# Substitutions in a minibinder against a Hymenobacter protein

Target, from a Hymenobacter Secretin/TonB short N-terminal domain-containing protein: MGRCDQQVVYNLPAQRFDQTAQAIARATGCFIRYPDKSLVNVPVQPVRGRLTRRQALRVALRGSALRIVRETPNLMEVARVPAH

Starting binder, 93 residues: SELADELFNLFRKAYFGGNKAFRKSVKKKFFKAIDKKKSLKDLAKILRKIFKKFRLKEEEKLLDKLSKKEVIEFVDAIYNHVKAEYRNEKEKQ

Modelled complex:
């Protein structure tokens, strides 16, 4: 059942990470987990275009310290990658 | 695990589907729990009660079969989503 992997059209502004994560989950029905709650306010890039959930999240996280660290058929997990 | 994936799948269909009463109940209970700073373990108990109230028997069974770690991860993912929605609603006011 690959509903989480279908493409969705996005037009999300530059905003807080938690806003974009919530919007991707609403659009796909598939949640994004981040155990480190300090991520909520990290600014992320705009997301525009017809994209899968992974593509949308990678675009949003471009240039940030945030990375997709785990992916299942129904969940993606994001964490902050240490600078050193 | 396959069990956790199936629970996410069923929850997605219930929460984002046509069951508006279920979605409202989850939001209401989670918003209150966020204000009271309830633990993820407490949120799991709240969610189990909501599954029972709405007769979501498969979701209830899967929640009981998952490991403690998987239950926490499931509830945490929902919490992240609902809290973001809560924060957005506060900013609009």
């Amino acid at each position: 059942m690959g509903r989480c992997d279908q493409q969705v059209v996005y037009n999300l502004p530059a905003q807080r990470f938690d806003q974009t994560a919530q919007a991707i989950a609403r659009a796909t029905g598939c949640f994004i987990r981040y155990p480190d709650k300090s991520l909520v306010n990290v600014p992320v890039q705009p997301v525009r275009g017809r994209l899968t959930r992974r593509q949308a999240l990678r675009v949003a996280l471009r240039g940030s310290a945030l990375r997709i660290v785990r992916e299942t058929p129904n969940l993606m997990e994001v964490a902050r990658v240490p600078a050193h | 695990s396959e069990l956790a994936d199936e629970l996410f799948n069923l929850f997605r269909k219930a929460y984002f589907g046509g069951n508006k009463a279920f979605r409202k109940s989850v939001k209401k209970k989670f918003f209150k729990a966020i204000d009271k700073k309830k633990s993820l373990k407490d949120l799991a108990k709240i969610l189990r009660k909501i599954f029972k109230k709405f007769r979501l028997k498969e979701e209830e069974k899967l929640l009981d079969k998952l490991s403690k770690k998987e239950v926490i991860e499931f509830v945490d993912a929902i919490y992240n989503h609902v809290k973001a929605e809560y924060r957005n609603e506060k900013e609009k006011q």

The site includes a target helix carrying D18, Q19, Q22 and R26, the loop from G29 to P35, and a patch around N74. The binder presents its helices 1 and 5 to this surface. All structures and binding effects here are computed, not measured, and may be mistaken. Each trial modifies the baseline, the best design so far, and substitutions always refer to the binder.

## Trial 1

Q: What does N9D do in helix 1?

A: Predicted affinity is essentially unchanged. N9 only grazes target N74, and D9 only grazes target R3, so the added charge seems to find little use at this margin. The starting design remains the baseline.

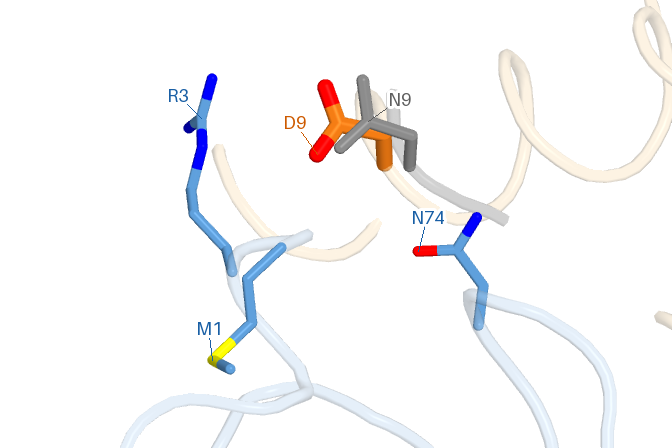
N9D near target M1, R3 and N74, with the old side chain gray, the new one orange and target residues blue. These views use one predicted model apiece and draw its polar contacts as dashes; the text goes by what most predictions agree on, which may be fewer bonds.

## Trial 2

Q: How does the binder respond to A84R and R87K in helix 5?

A: Predicted affinity is far lower. In the baseline, A84 rests against target D18 and Q22, while R87 forms a salt bridge with target D18 and a hydrogen bond with N41. The variant has no reliable pose. Arginine may crowd position 84, and lysine may not reproduce the hydrogen bonding at 87.

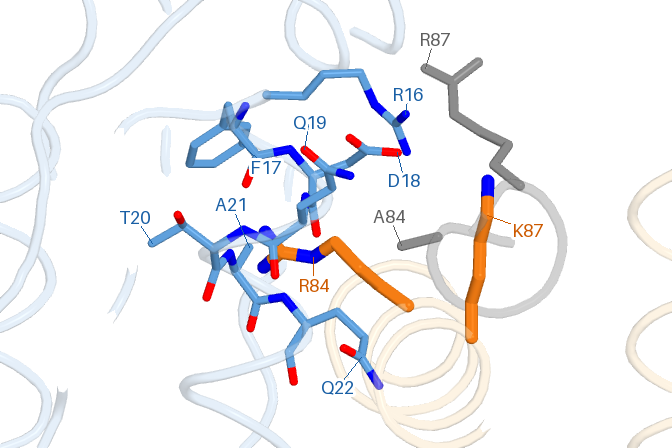
A84R and R87K laid onto the baseline pose, near target R16, D18, Q19 and Q22.

## Trial 3

Q: What follows from A84H with E85T, both in helix 5?

A: The pair greatly underperforms in silico. H84 adds a hydrogen bond to target D18, and T85 bonds to target Q22, which E85 only brushed. However, binder N80 and N88 lose their hydrogen bonds to target Y34 and R16. A ring in place of alanine may displace the helix, though E85T could also contribute.

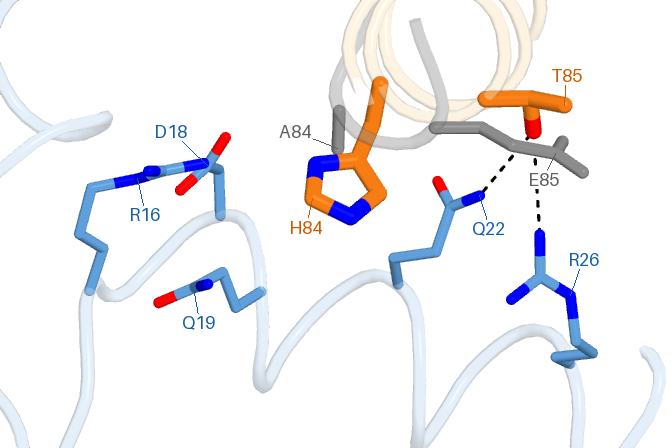
A84H and E85T beside target R16, D18, Q19, Q22 and R26.

## Trial 4

Q: How does F16V in helix 1 fare alongside E91W in helix 5?

A: The combination is predicted to diminish binding sharply, leaving no dependable pose. F16 lay against target R26, G29 and F31, a span valine is probably too short to cover. Tryptophan cannot keep E91's salt bridge with target R16. Either loss could matter.

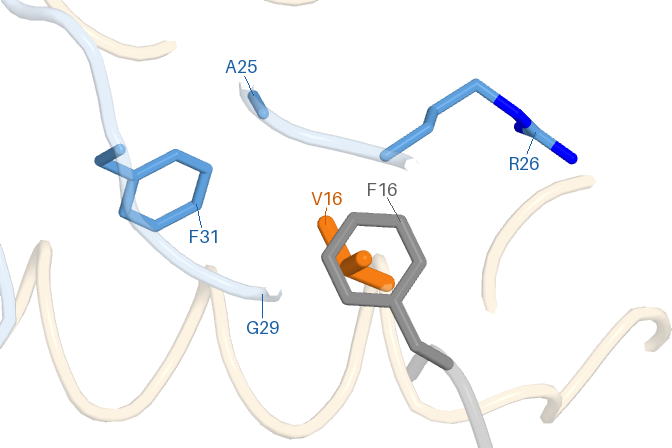
F16V with target A25, R26, G29 and F31.

## Trial 5

Q: What happens with R87Y and E91D in helix 5?

A: Predicted affinity is lower. D91 keeps the salt bridge to target R16, but Y87 gives up arginine's contacts with target D18, V40 and N41 and merely skims R16. That makes position 87 the likelier cause. The starting design is still the baseline.

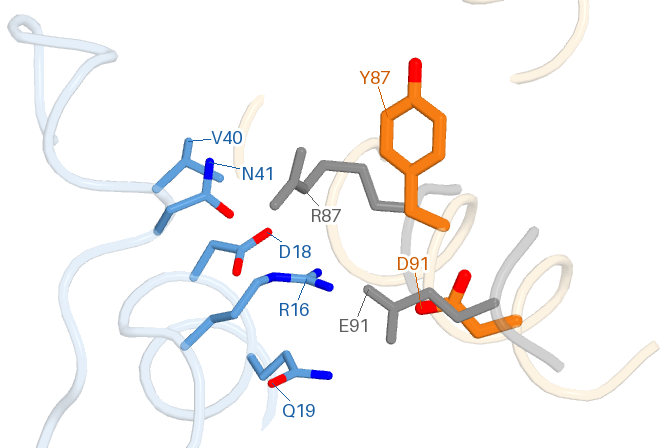
R87Y and E91D near target R16, D18, Q19, V40 and N41.

## Trial 6

Q: What is the effect of H81Y in helix 5?

A: This substitution is predicted to boost binding. Histidine touched target Q22 and F31. Tyrosine keeps both, extends to A25 and R26, and hydrogen-bonds to Q22 through its own backbone. The larger ring seems to fill the space between the target's helix and F31 more completely. H81Y joins the baseline.

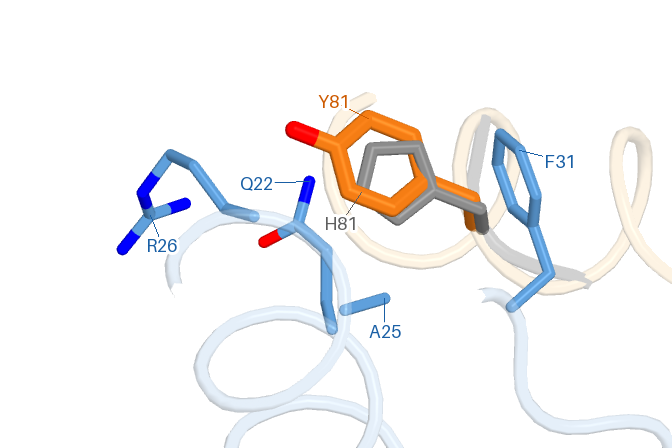
H81Y among target Q22, A25, R26 and F31.

## Trial 7

Q: How do A4L in helix 1 and D76W in helix 5 affect the design?

A: Together they outperform the baseline in silico. D76 formed salt bridges with target R33 and K37. W76 instead lies against target R33 and P35 and hydrogen-bonds to the Y34 backbone, a good use of a broad ring with an NH donor. Binder D5 also gains hydrogen bonds to target T72 and N74.

Position 4 makes no lasting target contact before or after, so W76 is the likelier contributor, although leucine could stabilize its helix. Both substitutions are carried forward.

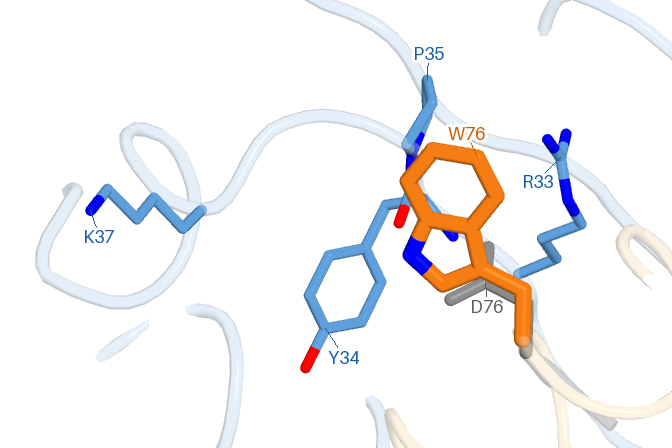
D76W beside target R33, Y34, P35 and K37.

## Trial 8

Q: What comes of F11Y in helix 1 with A84R in helix 5?

A: Predicted affinity falls steeply. Y11 touches target F31 just as F11 did. R84 loses alanine's contact with target D18 and brings a positive charge close to target R16, while binder D5, F8 and Y15 shed contacts. Bulk and repulsion at 84 are plausible causes, but F11Y is not tested alone.

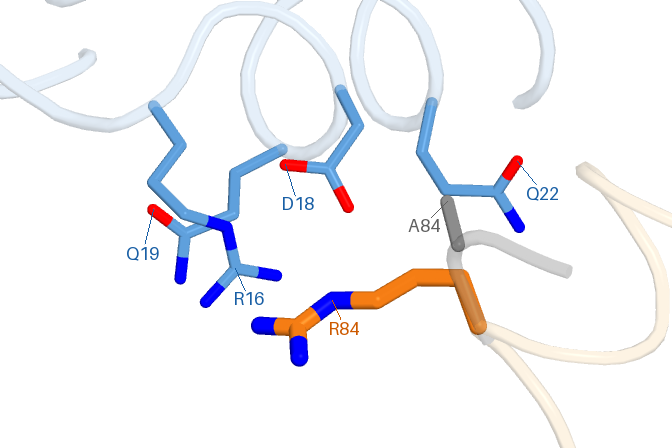
A84R near target R16, D18, Q19 and Q22.

## Trial 9

Q: How does the design do with A77I and A84N in helix 5?

A: It underperforms by a wide margin in silico. I77 extends alanine's contact with target R33 to Y34, and N84 hydrogen-bonds to target R16 and D18. Meanwhile, binder D5 loses bonds to target T72 and the N74 backbone. Larger side chains at these close approaches may shift the whole binder, outweighing the local gains.

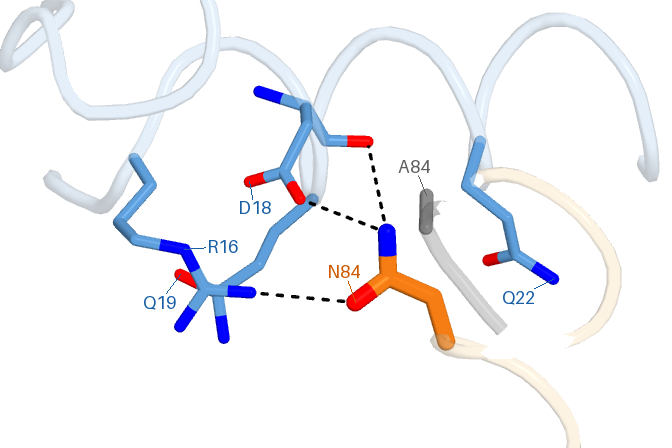
A84N with target R16, D18, Q19 and Q22.

## Trial 10

Q: What results from G17R, in the loop after helix 1, and N80T in helix 5?

A: The pair is predicted to diminish binding. R17 settles against target M1, which glycine hardly reached. T80 still touches target Y34 but lacks asparagine's hydrogen bond to its backbone, perhaps because threonine is shorter. Replacing a flexible loop glycine may also carry a cost.

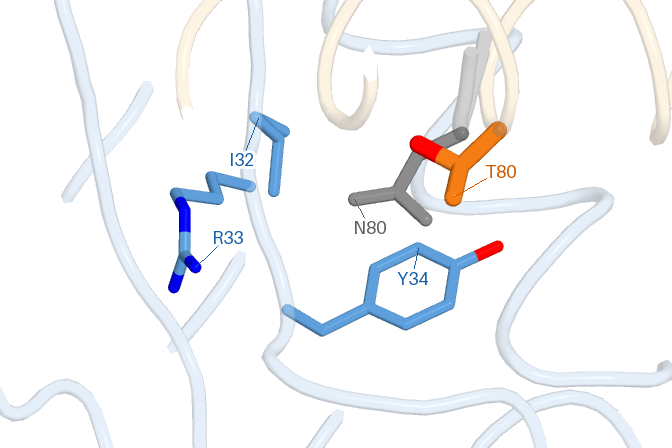
N80T beside target I32, R33 and Y34.

## Trial 11

Q: What do R12T in helix 1 and E85V in helix 5 do together?

A: Predicted affinity is much lower, and the binder finds no convincing pose. In the baseline, R12 hydrogen-bonds to target N74 and the backbones of G2 and G29, while lying against C4, C30 and F31. Threonine probably lacks the reach for this network. E85 only brushes target Q22, but its replacement cannot be assumed harmless.

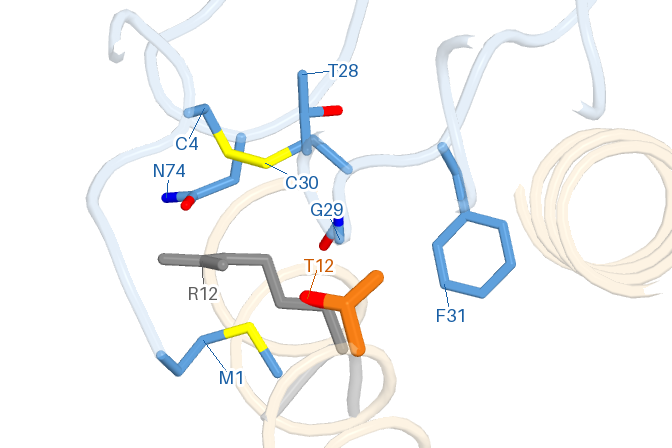
R12T laid onto the baseline pose, near target C4, G29, C30, F31 and N74.

## Trial 12

Q: And what about R12Y with E85A?

A: This variant underperforms severely in silico, also without a reliable pose. Tyrosine offers bulk but not arginine's spread of hydrogen-bond donors, which suits the target's backbone carbonyls. Because E85 changes here too, position 12 cannot take all the blame.

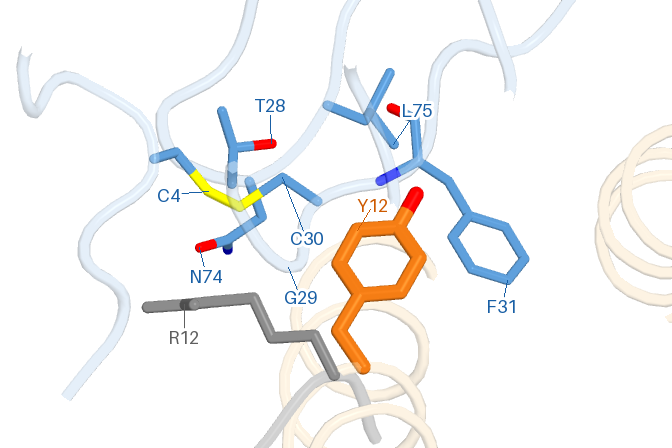
R12Y near target C4, G29, C30, F31 and N74.

## Trial 13

Q: What is the effect of I78V and N88Q in helix 5?

A: They are predicted to diminish binding greatly. Shortening I78 to valine nearly removes its contact with target F31. Lengthening N88 to glutamine loses the hydrogen bonds to target R16 and Q19, leaving a faint touch on Q22. The chemistry is conserved in both cases, which suggests that length matters at one or both positions.

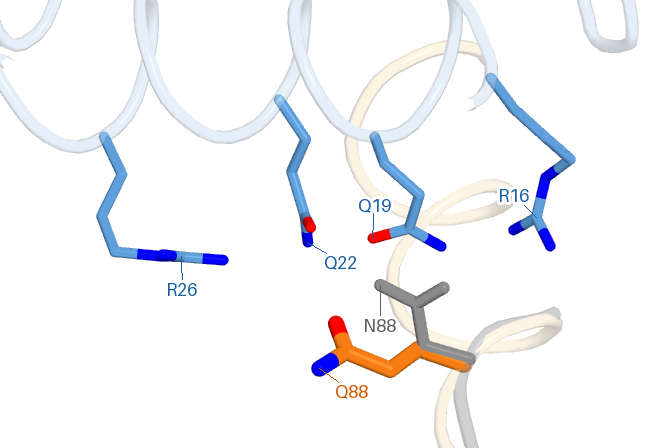
N88Q with target R16, Q19, Q22 and R26.

## Trial 14

Q: How does F8K in helix 1 fare with N88H in helix 5?

A: Predicted affinity drops drastically, and no trustworthy pose emerges. F8 sat against target F31, N74 and L75, a largely nonpolar patch likely to disfavor lysine's charge. Histidine may also fail to match N88's hydrogen bonds to target R16 and Q19.

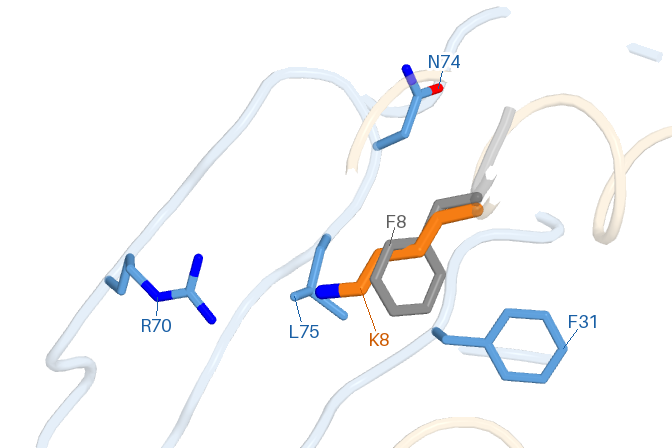
F8K laid onto the baseline pose, near target F31, R70, N74 and L75.

## Trial 15

Q: What does E91D do by itself in helix 5?

A: It performs about the same in silico, and the baseline keeps E91. Both acids form the salt bridge with target R16, whose flexible side chain probably absorbs the difference in length. This supports R87Y as the costly part of trial 5, although that baseline was different.

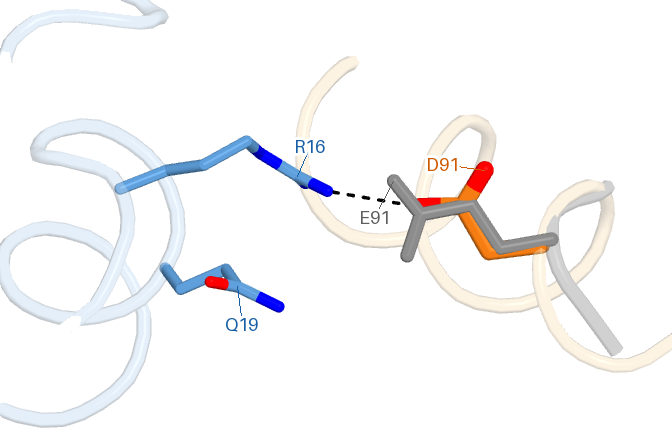
E91D beside target R16 and Q19.

## Trial 16

Q: What does E85Y do by itself in helix 5?

A: It is predicted to diminish binding heavily, with no credible pose. E85's slight contact with target Q22 does not explain this. Its charge may complement nearby target R26 or support the binder's own fold. Trials 3, 11 and 12 also removed this glutamate, so it could account for some of their decline.

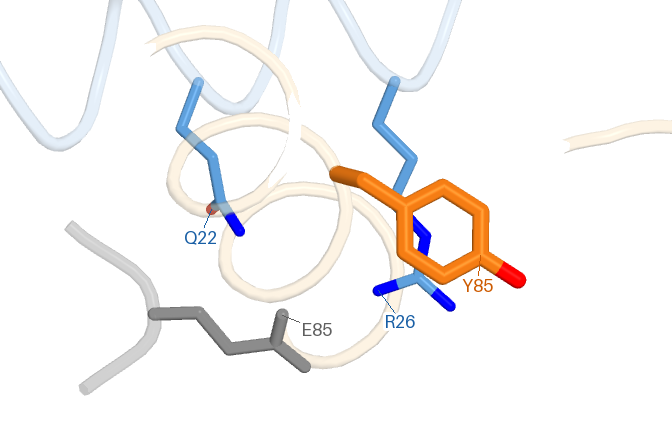
E85Y laid onto the baseline pose, near target Q22 and R26.

## Trial 17

Q: What happens with F11L in helix 1 and Y81R in helix 5?

A: The variant falls far short of the baseline in silico and has no settled pose. F11 and Y81 both pressed against target F31, with Y81 also covering Q22, A25 and R26. Losing these rings probably loosens the packing, and R81 may be repelled by target R26.

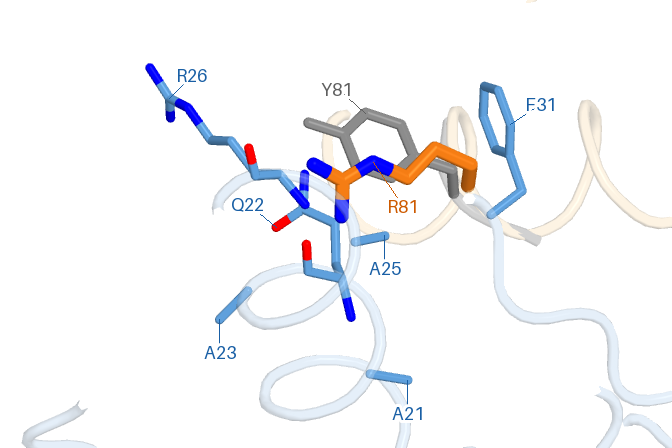
Y81R laid onto the baseline pose, near target Q22, A25, R26 and F31.

## Trial 18

Q: How do N80E and R87Y in helix 5 affect the design?

A: Predicted affinity is substantially lower. E80 hydrogen-bonds to target Y34 and gains a salt bridge with K37, but loses asparagine's bond to the Y34 backbone. Y87 holds no lasting contact, abandoning target D18, V40 and N41. The new salt bridge apparently cannot offset these losses.

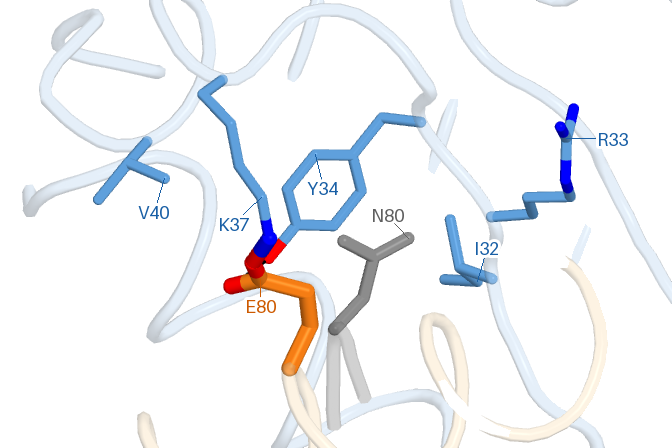
N80E with target I32, R33, Y34, K37 and V40.

## Trial 19

Q: What follows from D5K and R12H in helix 1?

A: The pair underperforms badly in silico, and its pose is uncertain. D5 hydrogen-bonded to target T72 and N74, and lysine cannot accept hydrogen bonds as a carboxylate does. Histidine is probably too short to replace R12 against the target's G2 and G29 backbones. The two effects cannot be separated.

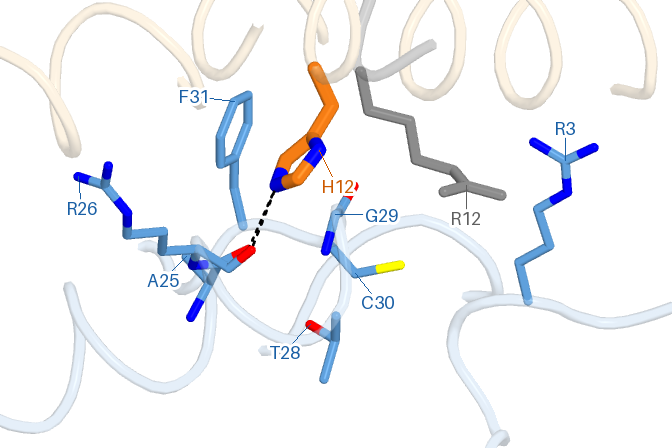
R12H near target R3, G29, C30 and F31.

## The resulting design

The best design comes from trial 7 and carries A4L, D76W and H81Y. It outperforms the start in silico, and its interface is modelled with confidence.

Final sequence: SELLDELFNLFRKAYFGGNKAFRKSVKKKFFKAIDKKKSLKDLAKILRKIFKKFRLKEEEKLLDKLSKKEVIEFVWAIYNYVKAEYRNEKEKQ

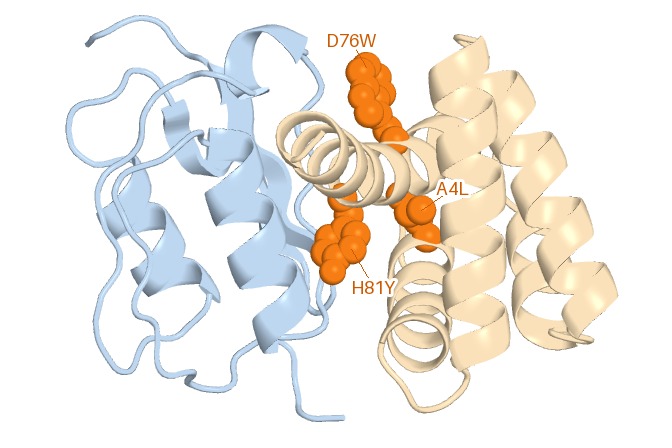
The final complex, with the target pale blue, the binder pale orange and side chains that differ from the start as orange spheres.

## What this target wants from a binder

The predictions favor nonpolar and aromatic packing around target F31, supplied by binder F8, F11, Y15, F16, I78 and Y81. Tyrosine at 81 is the only gain traced to a single substitution. Tryptophan at 76 appears to suit the target's R33 to P35 stretch.

Around that core, the models favor polar side chains of the right reach. In helix 1, D5 bonds to target T72 and N74, and R12 to the G2 and G29 backbones. In helix 5, N80 meets the target's Y34 backbone, R87 meets D18 and N41, and N88 meets R16 and Q19. Either acid at 91 pairs with target R16, and position 9 tolerates asparagine or aspartate.

The predictions argue against enlarging A84, replacing R12, E85 or R87, and shrinking or charging the side chains around target F31. Most of this evidence comes from paired substitutions, so individual assignments are tentative. Throughout, the models reward a new hydrogen bond or salt bridge less than they reward keeping both helices seated on the target.